Nanobody edits against a Mycoplasma mannitol enzyme IIA

The target is the mannitol-specific phosphotransferase enzyme IIA component from Mycoplasma.

Target sequence: MLETKNIYKKIYLNKTFNSKQECLDYLKELLKQENVSLEYIDSINKREEDCSFNIGSKIAIPHGIYEGMLSLKNSLIVVIHLQKPLIWDNSEVQLVIGLALKQEDQIDMLQNIAINAMNDDLFNDLLKNPTIDKVISFCTKQ

Starting nanobody, numbered sequentially along the chain: DVQLQESGGGLVQAGGSLRLSCAASGSEFHFFSEGWWRQAPGKEREFVARIFGRVLIQLADSVKGRFTISIDSAENTLALQMNRLKPEDTAVYYCFAPIFGSYWGQGTQVTVSS

Every structure and binding outcome here comes from prediction rather than measurement.

1. Q: What does G53M, in the nanobody's CDR2, do to the starting design? A: Predicted affinity falls sharply. G53 only grazes target helix residues L110, Q111 and A114, and with methionine there the complex cannot be modelled reliably. A long side chain may not fit the starting arrangement. The start remains the working design.

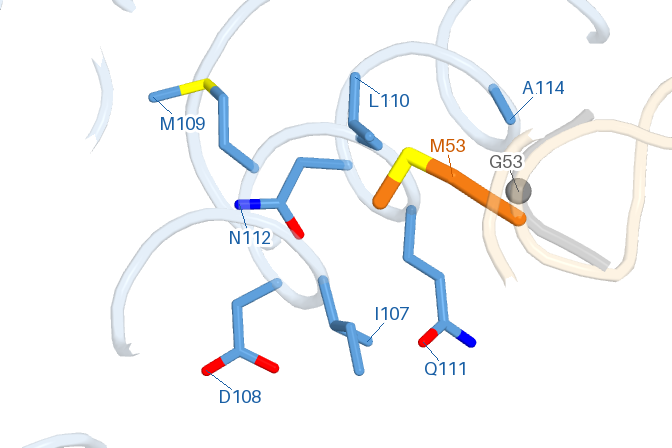
G53M overlaid on the earlier pose near target L110, Q111 and A114, with the old residue gray, the new one orange and the target blue. In every panel, a dashed line is a polar contact in that particular model; only those that persist from model to model count as bonds in the text.

2. Q: What about G53M/Q58H/P98E/Y103N, spanning CDR2 and CDR3? A: Predicted binding is stronger, and this becomes the working design. M53 now lies against target I107, L110, Q111 and A114, while H58 rests on target G56. P98 touched target C51 and made a backbone hydrogen bond to target R47; E98 instead forms a salt bridge with that arginine and a hydrogen bond to target H63. Position 103 makes no lasting contact either way. Since G53M alone was predicted to be harmful, its companions may let methionine fit, but no single edit can take the credit.

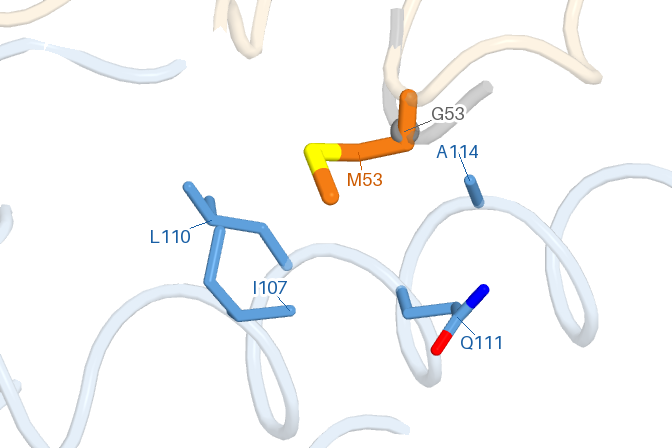
G53M beside target I107, L110, Q111 and A114.

3. Q: How does F100L fare in CDR3? A: It is predicted to be harmful. F100 touches target Y66 and Q106, whereas leucine keeps only Y66. The smaller side chain probably covers this surface less well than a flat ring, and F100 stays.

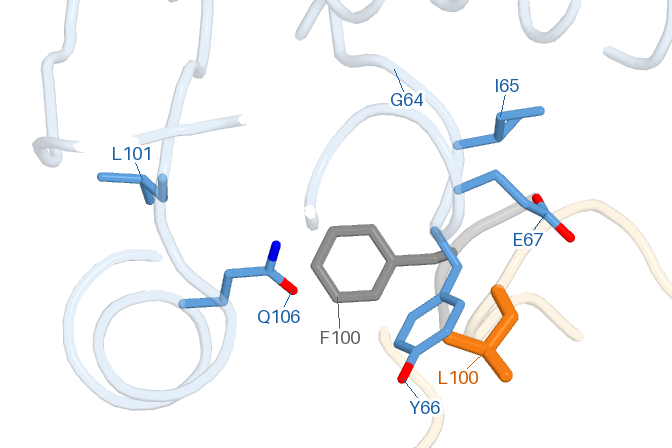
F100L with target Y66, Q106 and neighboring residues.

4. Q: What follows from F32Y/M53I/E98D/G101E, which involves all three CDRs? A: Predicted binding is much weaker, with no dependable placement of the nanobody. F32Y adds a hydroxyl to a ring lying against target H63 and L110, and M53I puts a branched side chain against the target helix. E98D shortens the acid reaching target R47, while G101E adds bulk and charge near target I65. Any of these could be responsible, and none is kept.

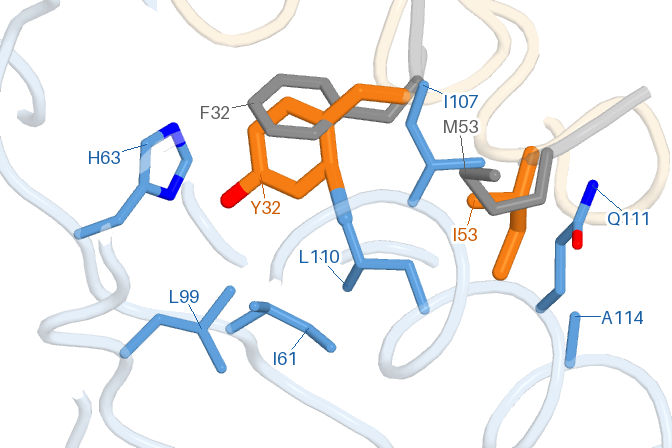
M53I and F32Y near target H63, I107, L110, Q111 and A114.

5. Q: And M53L on its own? A: Predicted affinity falls steeply, so M53 stays. Methionine spreads across target I107, L110, Q111 and A114, but the leucine variant yields no trustworthy complex. Both side chains are hydrophobic, which suggests that shape matters: a flexible, unbranched chain may follow the helix surface where a forked one cannot.

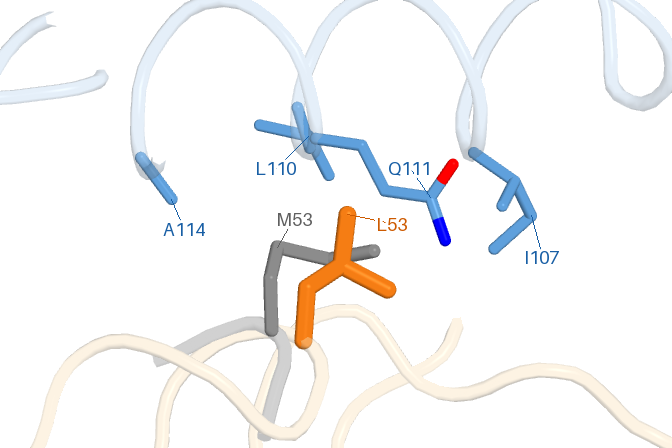
M53L beside target I107, L110, Q111 and A114.

6. Q: What happens with H30R/V55R/S102L, one edit in each CDR? A: Predicted affinity rises, and all three enter the working design. R30 brushes target I107 and Q111, where histidine had no stable contact. V55 touched target M118, and the longer R55 also reaches target A114 and I115. L102 gives up serine's hydrogen bond to target D50 but nestles against target R47, D50 and C51, while framework R45 gains a hydrogen bond to the backbone of that aspartate. Broader surface contact may explain the gain, though the edits are not separated.

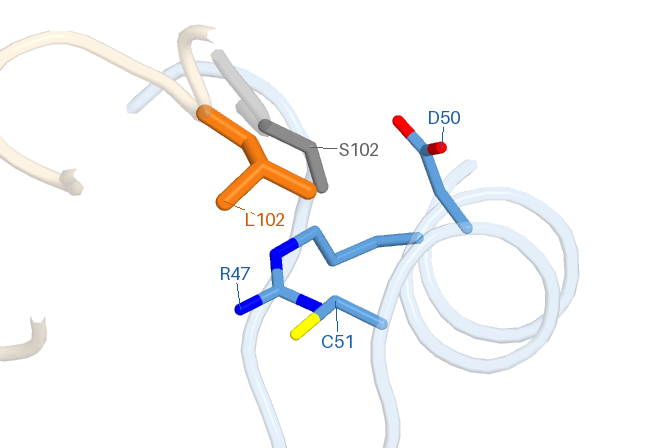
S102L beside target R47, D50 and C51.

7. Q: How does F32L/R50W/L56Q/L102T compare? A: The set is predicted to be very harmful and is dropped. No convincing complex emerges, so only the old contacts offer clues. F32L removes the ring beside target H63 and L110, and R50W replaces a hydrogen-bond donor to the target's S52 and N54 backbone with a bulky ring. L56Q brings polarity to target A114, A117 and M118, and L102T does so near target C51. Poorer hydrophobic contact is one plausible cause.

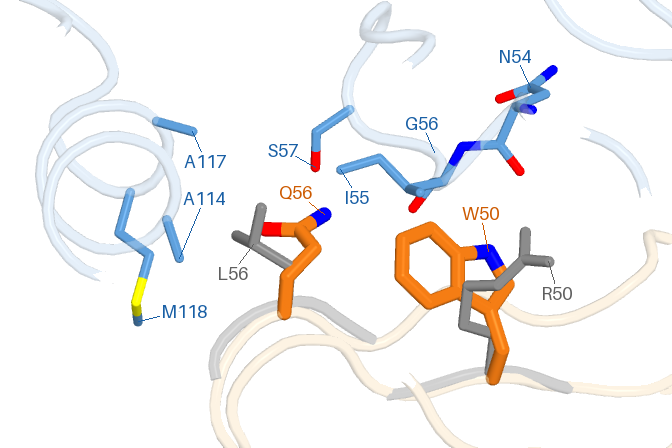
L56Q and R50W overlaid on the earlier pose, near target N54, I55, A114, A117 and M118.

8. Q: What does F100L do in the current background? A: Predicted binding is weaker, and phenylalanine is retained. F100 here touches target Q103; leucine touches both Q103 and Y66, while the nanobody's M53 loses target I107. An added local contact evidently need not improve the whole interface, and the contacts alone do not settle why the ring is preferred.

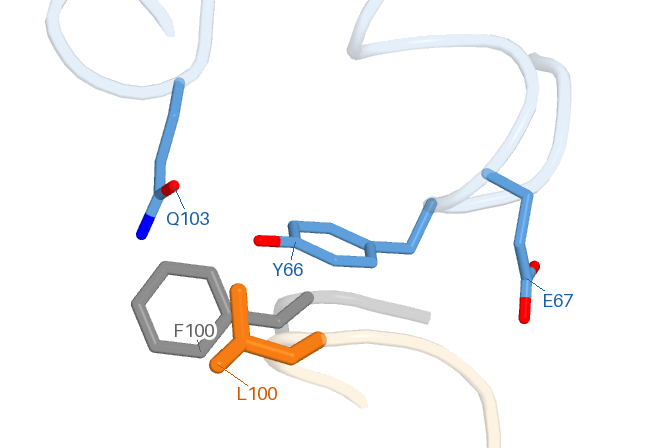
F100L near target Y66, E67 and Q103.

9. Q: What if the edits are F32L/F100L/G101S? A: Predicted affinity falls a long way, and the working design stands. L32 keeps target L110 but loses H63. L100 adds target Y66 and M69 to Q103, with a backbone hydrogen bond to Y66. S101 skims that tyrosine instead of target I65 and E67, and the nanobody's M53 loses target Q111. The drop exceeds that for F100L alone, so the edits at 32 or 101 probably add to the cost.

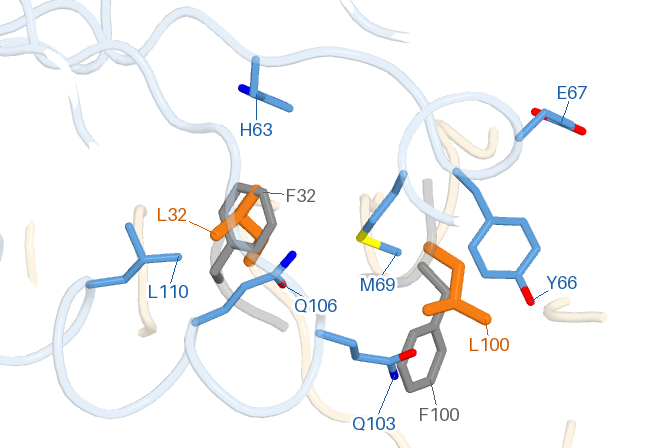
F100L and F32L near target H63, Y66, M69, Q103 and L110.

10. Q: Where does R30Y/F52M/F96D lead, with an edit in each CDR? A: It leads to far weaker predicted binding and is discarded, its pose left uncertain. R30 has only light contact with the target, but F52 sits among target I55, I61, L110 and A114, and F96 covers target C51. Losing the ring in that hydrophobic cluster, or placing a charge against the cysteine, could each be costly.

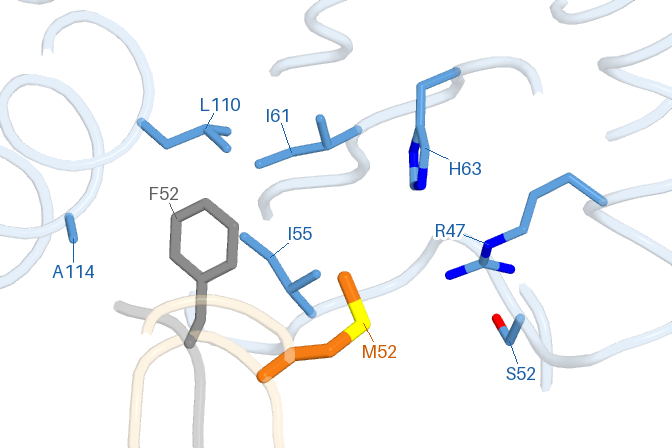
F52M among target I55, I61, L110 and A114.

11. Q: What is the effect of E28T/R55L/F100L/L102V? A: A large fall in predicted affinity follows, so nothing carries forward. Position 28 stays clear of the target. L55 meets the same target residues as arginine, A114, I115 and M118, and V102 still meets target R47, D50 and C51. L100 trades target Q103 for Y66, and framework R45 loses a salt bridge to target D50. That loss and F100L may contribute, but such similar contacts do not fully explain the size of the fall.

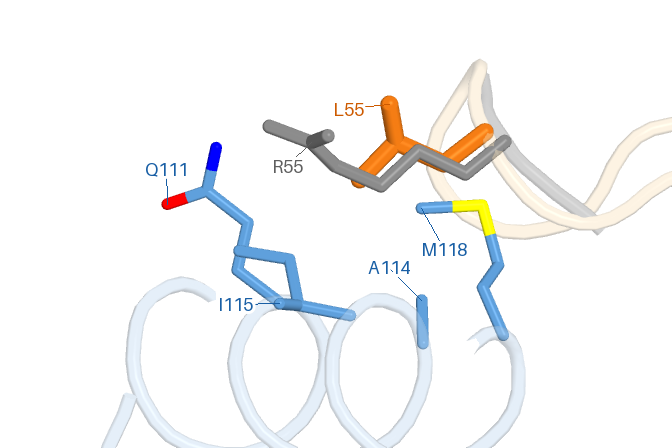
R55L beside target Q111, A114, I115 and M118.

12. Q: How does the nanobody respond to F52S alone? A: Predicted binding is much weaker, and no reliable bound arrangement is found. The CDR2 phenylalanine bridges target loop residues I55 and I61 and helix residues L110 and A114. Small, polar serine would presumably leave this oily pocket unfilled. This single edit points to F52 as an anchor, and the ring stays.

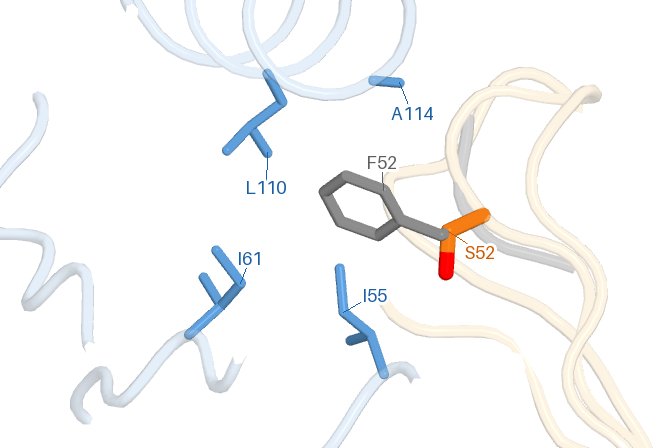
F52S overlaid on the earlier pose, with target I55, I61, L110 and A114.

13. Q: What about H58I, further along CDR2? A: The edit is predicted to be harmful and is not adopted. Both side chains touch target I55 and G56. Elsewhere the nanobody gains contacts, including hydrogen bonds to the backbone of target I55 and Y66, but its F96 loses target C51. Flat histidine may suit this glycine-containing loop better, although the contacts give no clear explanation.

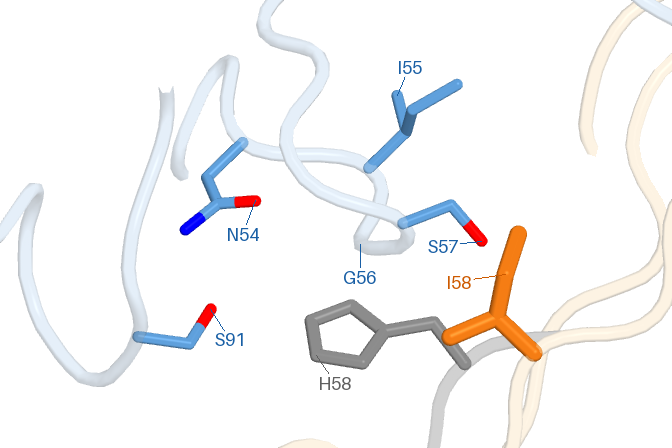
H58I near target N54, I55, G56 and S57.

14. Q: What does R30I do in CDR1? A: Predicted affinity falls, so R30 remains. Isoleucine makes firmer contact with target I107, which arginine only brushes along with Q111. However, the nanobody's F96 loses target C51, and framework W104 loses its hydrogen bond to target D50. A closer fit at one edge may shift the nanobody at the expense of the other.

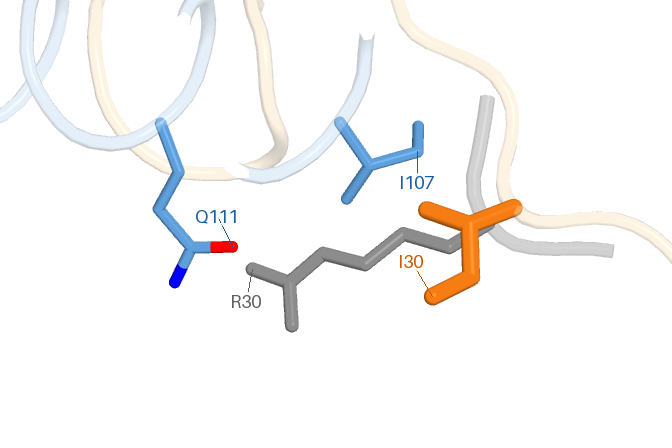
R30I beside target I107 and Q111.

15. Q: How does R50T/F52Y/R55H/F100Y turn out? A: It is predicted to be strongly harmful, giving no credible complex, and is set aside. T50 is much shorter than the arginine that reaches the target's S52 and N54 backbone, and H55 offers less length along target A114, I115 and M118. The tyrosines add hydroxyls near target Q103 and in the hydrophobic pocket around target I61. Burying the latter could be unfavorable, but no edit is isolated.

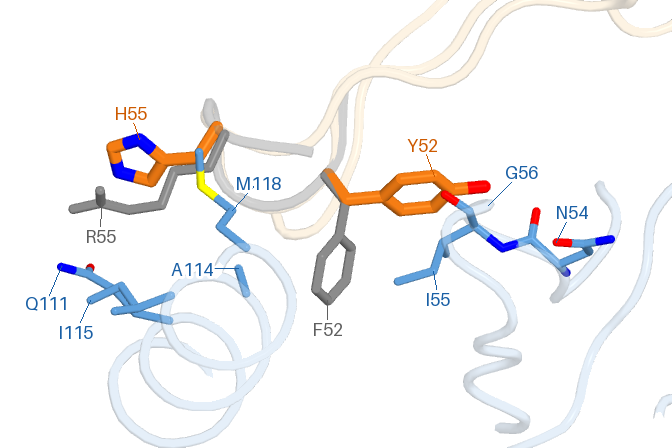
F52Y and R55H overlaid on the earlier pose, near target I55, A114, I115 and M118.

16. Q: And R50Q by itself, in CDR2? A: Predicted binding is stronger, making this the working design. Arginine hydrogen-bonds to the backbone of target S52 and N54 and leans on I55, whereas glutamine only skims target N54 and I55. The nanobody's R45 also loses its salt bridge to target D50, and its M53 loses target I107, though its E98 gains closer contact with target R47. In the starting design R50 lay near that positive R47, so relief of charge repulsion may outweigh the lost bonds.

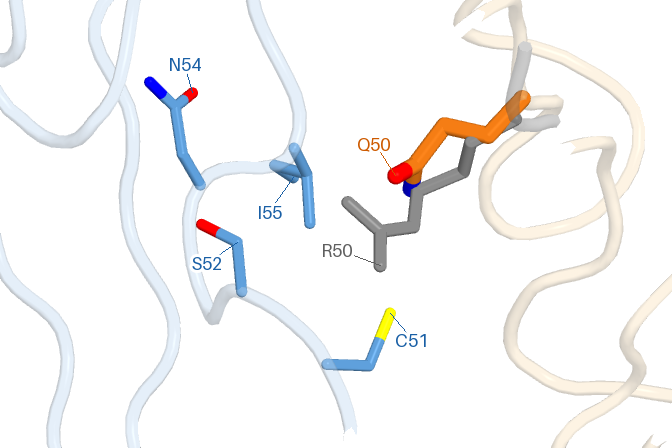
R50Q near target C51, S52, N54 and I55.

17. Q: What comes of F32Y/R55N/F100V? A: Predicted affinity falls heavily, and the edits are left behind. F32 touches target Q106, I107 and L110, but tyrosine keeps only L110. N55 exchanges target A114 and I115 for M118, while V100 holds target Y66 and loses Q103. Framework W104 also loses its hydrogen bond to target D50. Thinner contact across several sites is a likely cause.

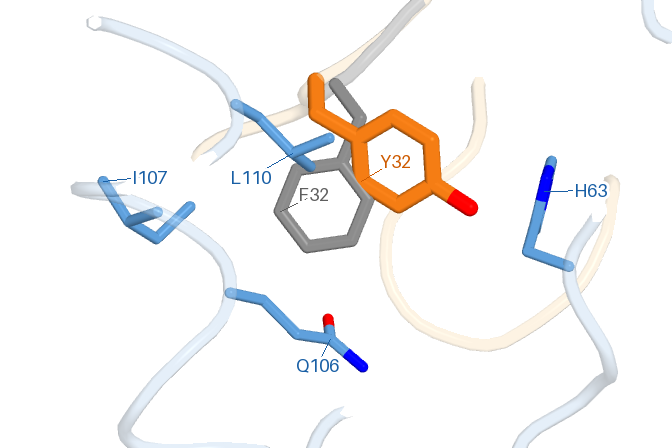
F32Y near target H63, Q106, I107 and L110.

18. Q: How does F52L/F96I/F100M perform? A: Predicted binding is far weaker, with the nanobody's position unresolved, so the working design is unchanged. The edits remove rings from the pocket around target I61 and L110, from target C51, and from target Y66 and Q103. All the replacements are hydrophobic, suggesting that aromatic size or shape matters at one or more of these sites.

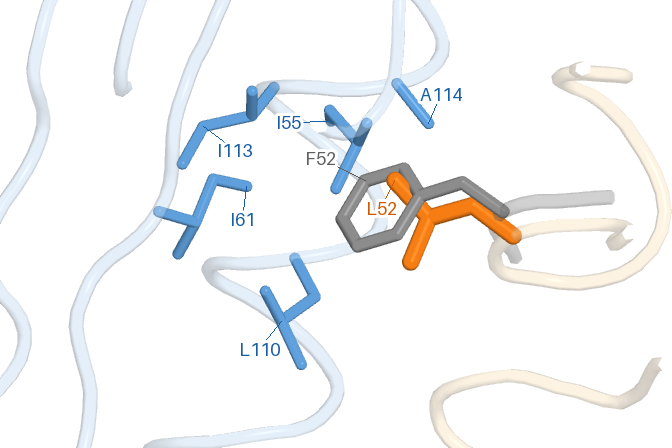
F52L among target I55, I61, L110, I113 and A114.

The best design overall comes from step 16 and carries H30R/R50Q/G53M/V55R/Q58H/P98E/S102L/Y103N. Its interface is modelled with confidence, and its predicted binding is much stronger than that of the start.

Final nanobody: DVQLQESGGGLVQAGGSLRLSCAASGSEFRFFSEGWWRQAPGKEREFVAQIFMRRLIHLADSVKGRFTISIDSAENTLALQMNRLKPEDTAVYYCFAEIFGLNWGQGTQVTVSS

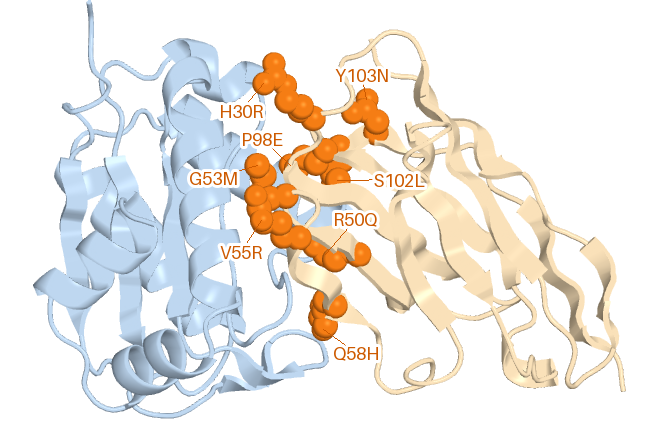
The final complex, with the target pale blue, the nanobody pale orange and side chains that differ from the start as orange spheres.

What does this target want from a binder? The predictions favor an aromatic anchor, F52, among target I55, I61, L110 and A114. Along the neighboring target helix they favor F32 near Q106, I107 and L110, flexible M53 near Q111, long R55 near I115, and hydrophobic L56 near A117. M53 depends on its background, and the preferences at 32, 55 and 56 rest on combined edits.

Around target R47, D50 and C51, the favored design combines an acid, E98, which pairs with R47 and bonds to target H63, with hydrophobic W37, F96 and L102. Framework R45 and W104 supply hydrogen bonds to target D50. Single edits support neutral glutamine over arginine at nanobody position 50, arginine over isoleucine at 30, histidine over isoleucine at 58, and phenylalanine over leucine at 100, beside target Y66 and Q103.

The predictions argue against a small polar residue at 52, branching at 53 and swapping the interface phenylalanines for aliphatic side chains. They also caution against assuming that an extra local contact will raise predicted affinity.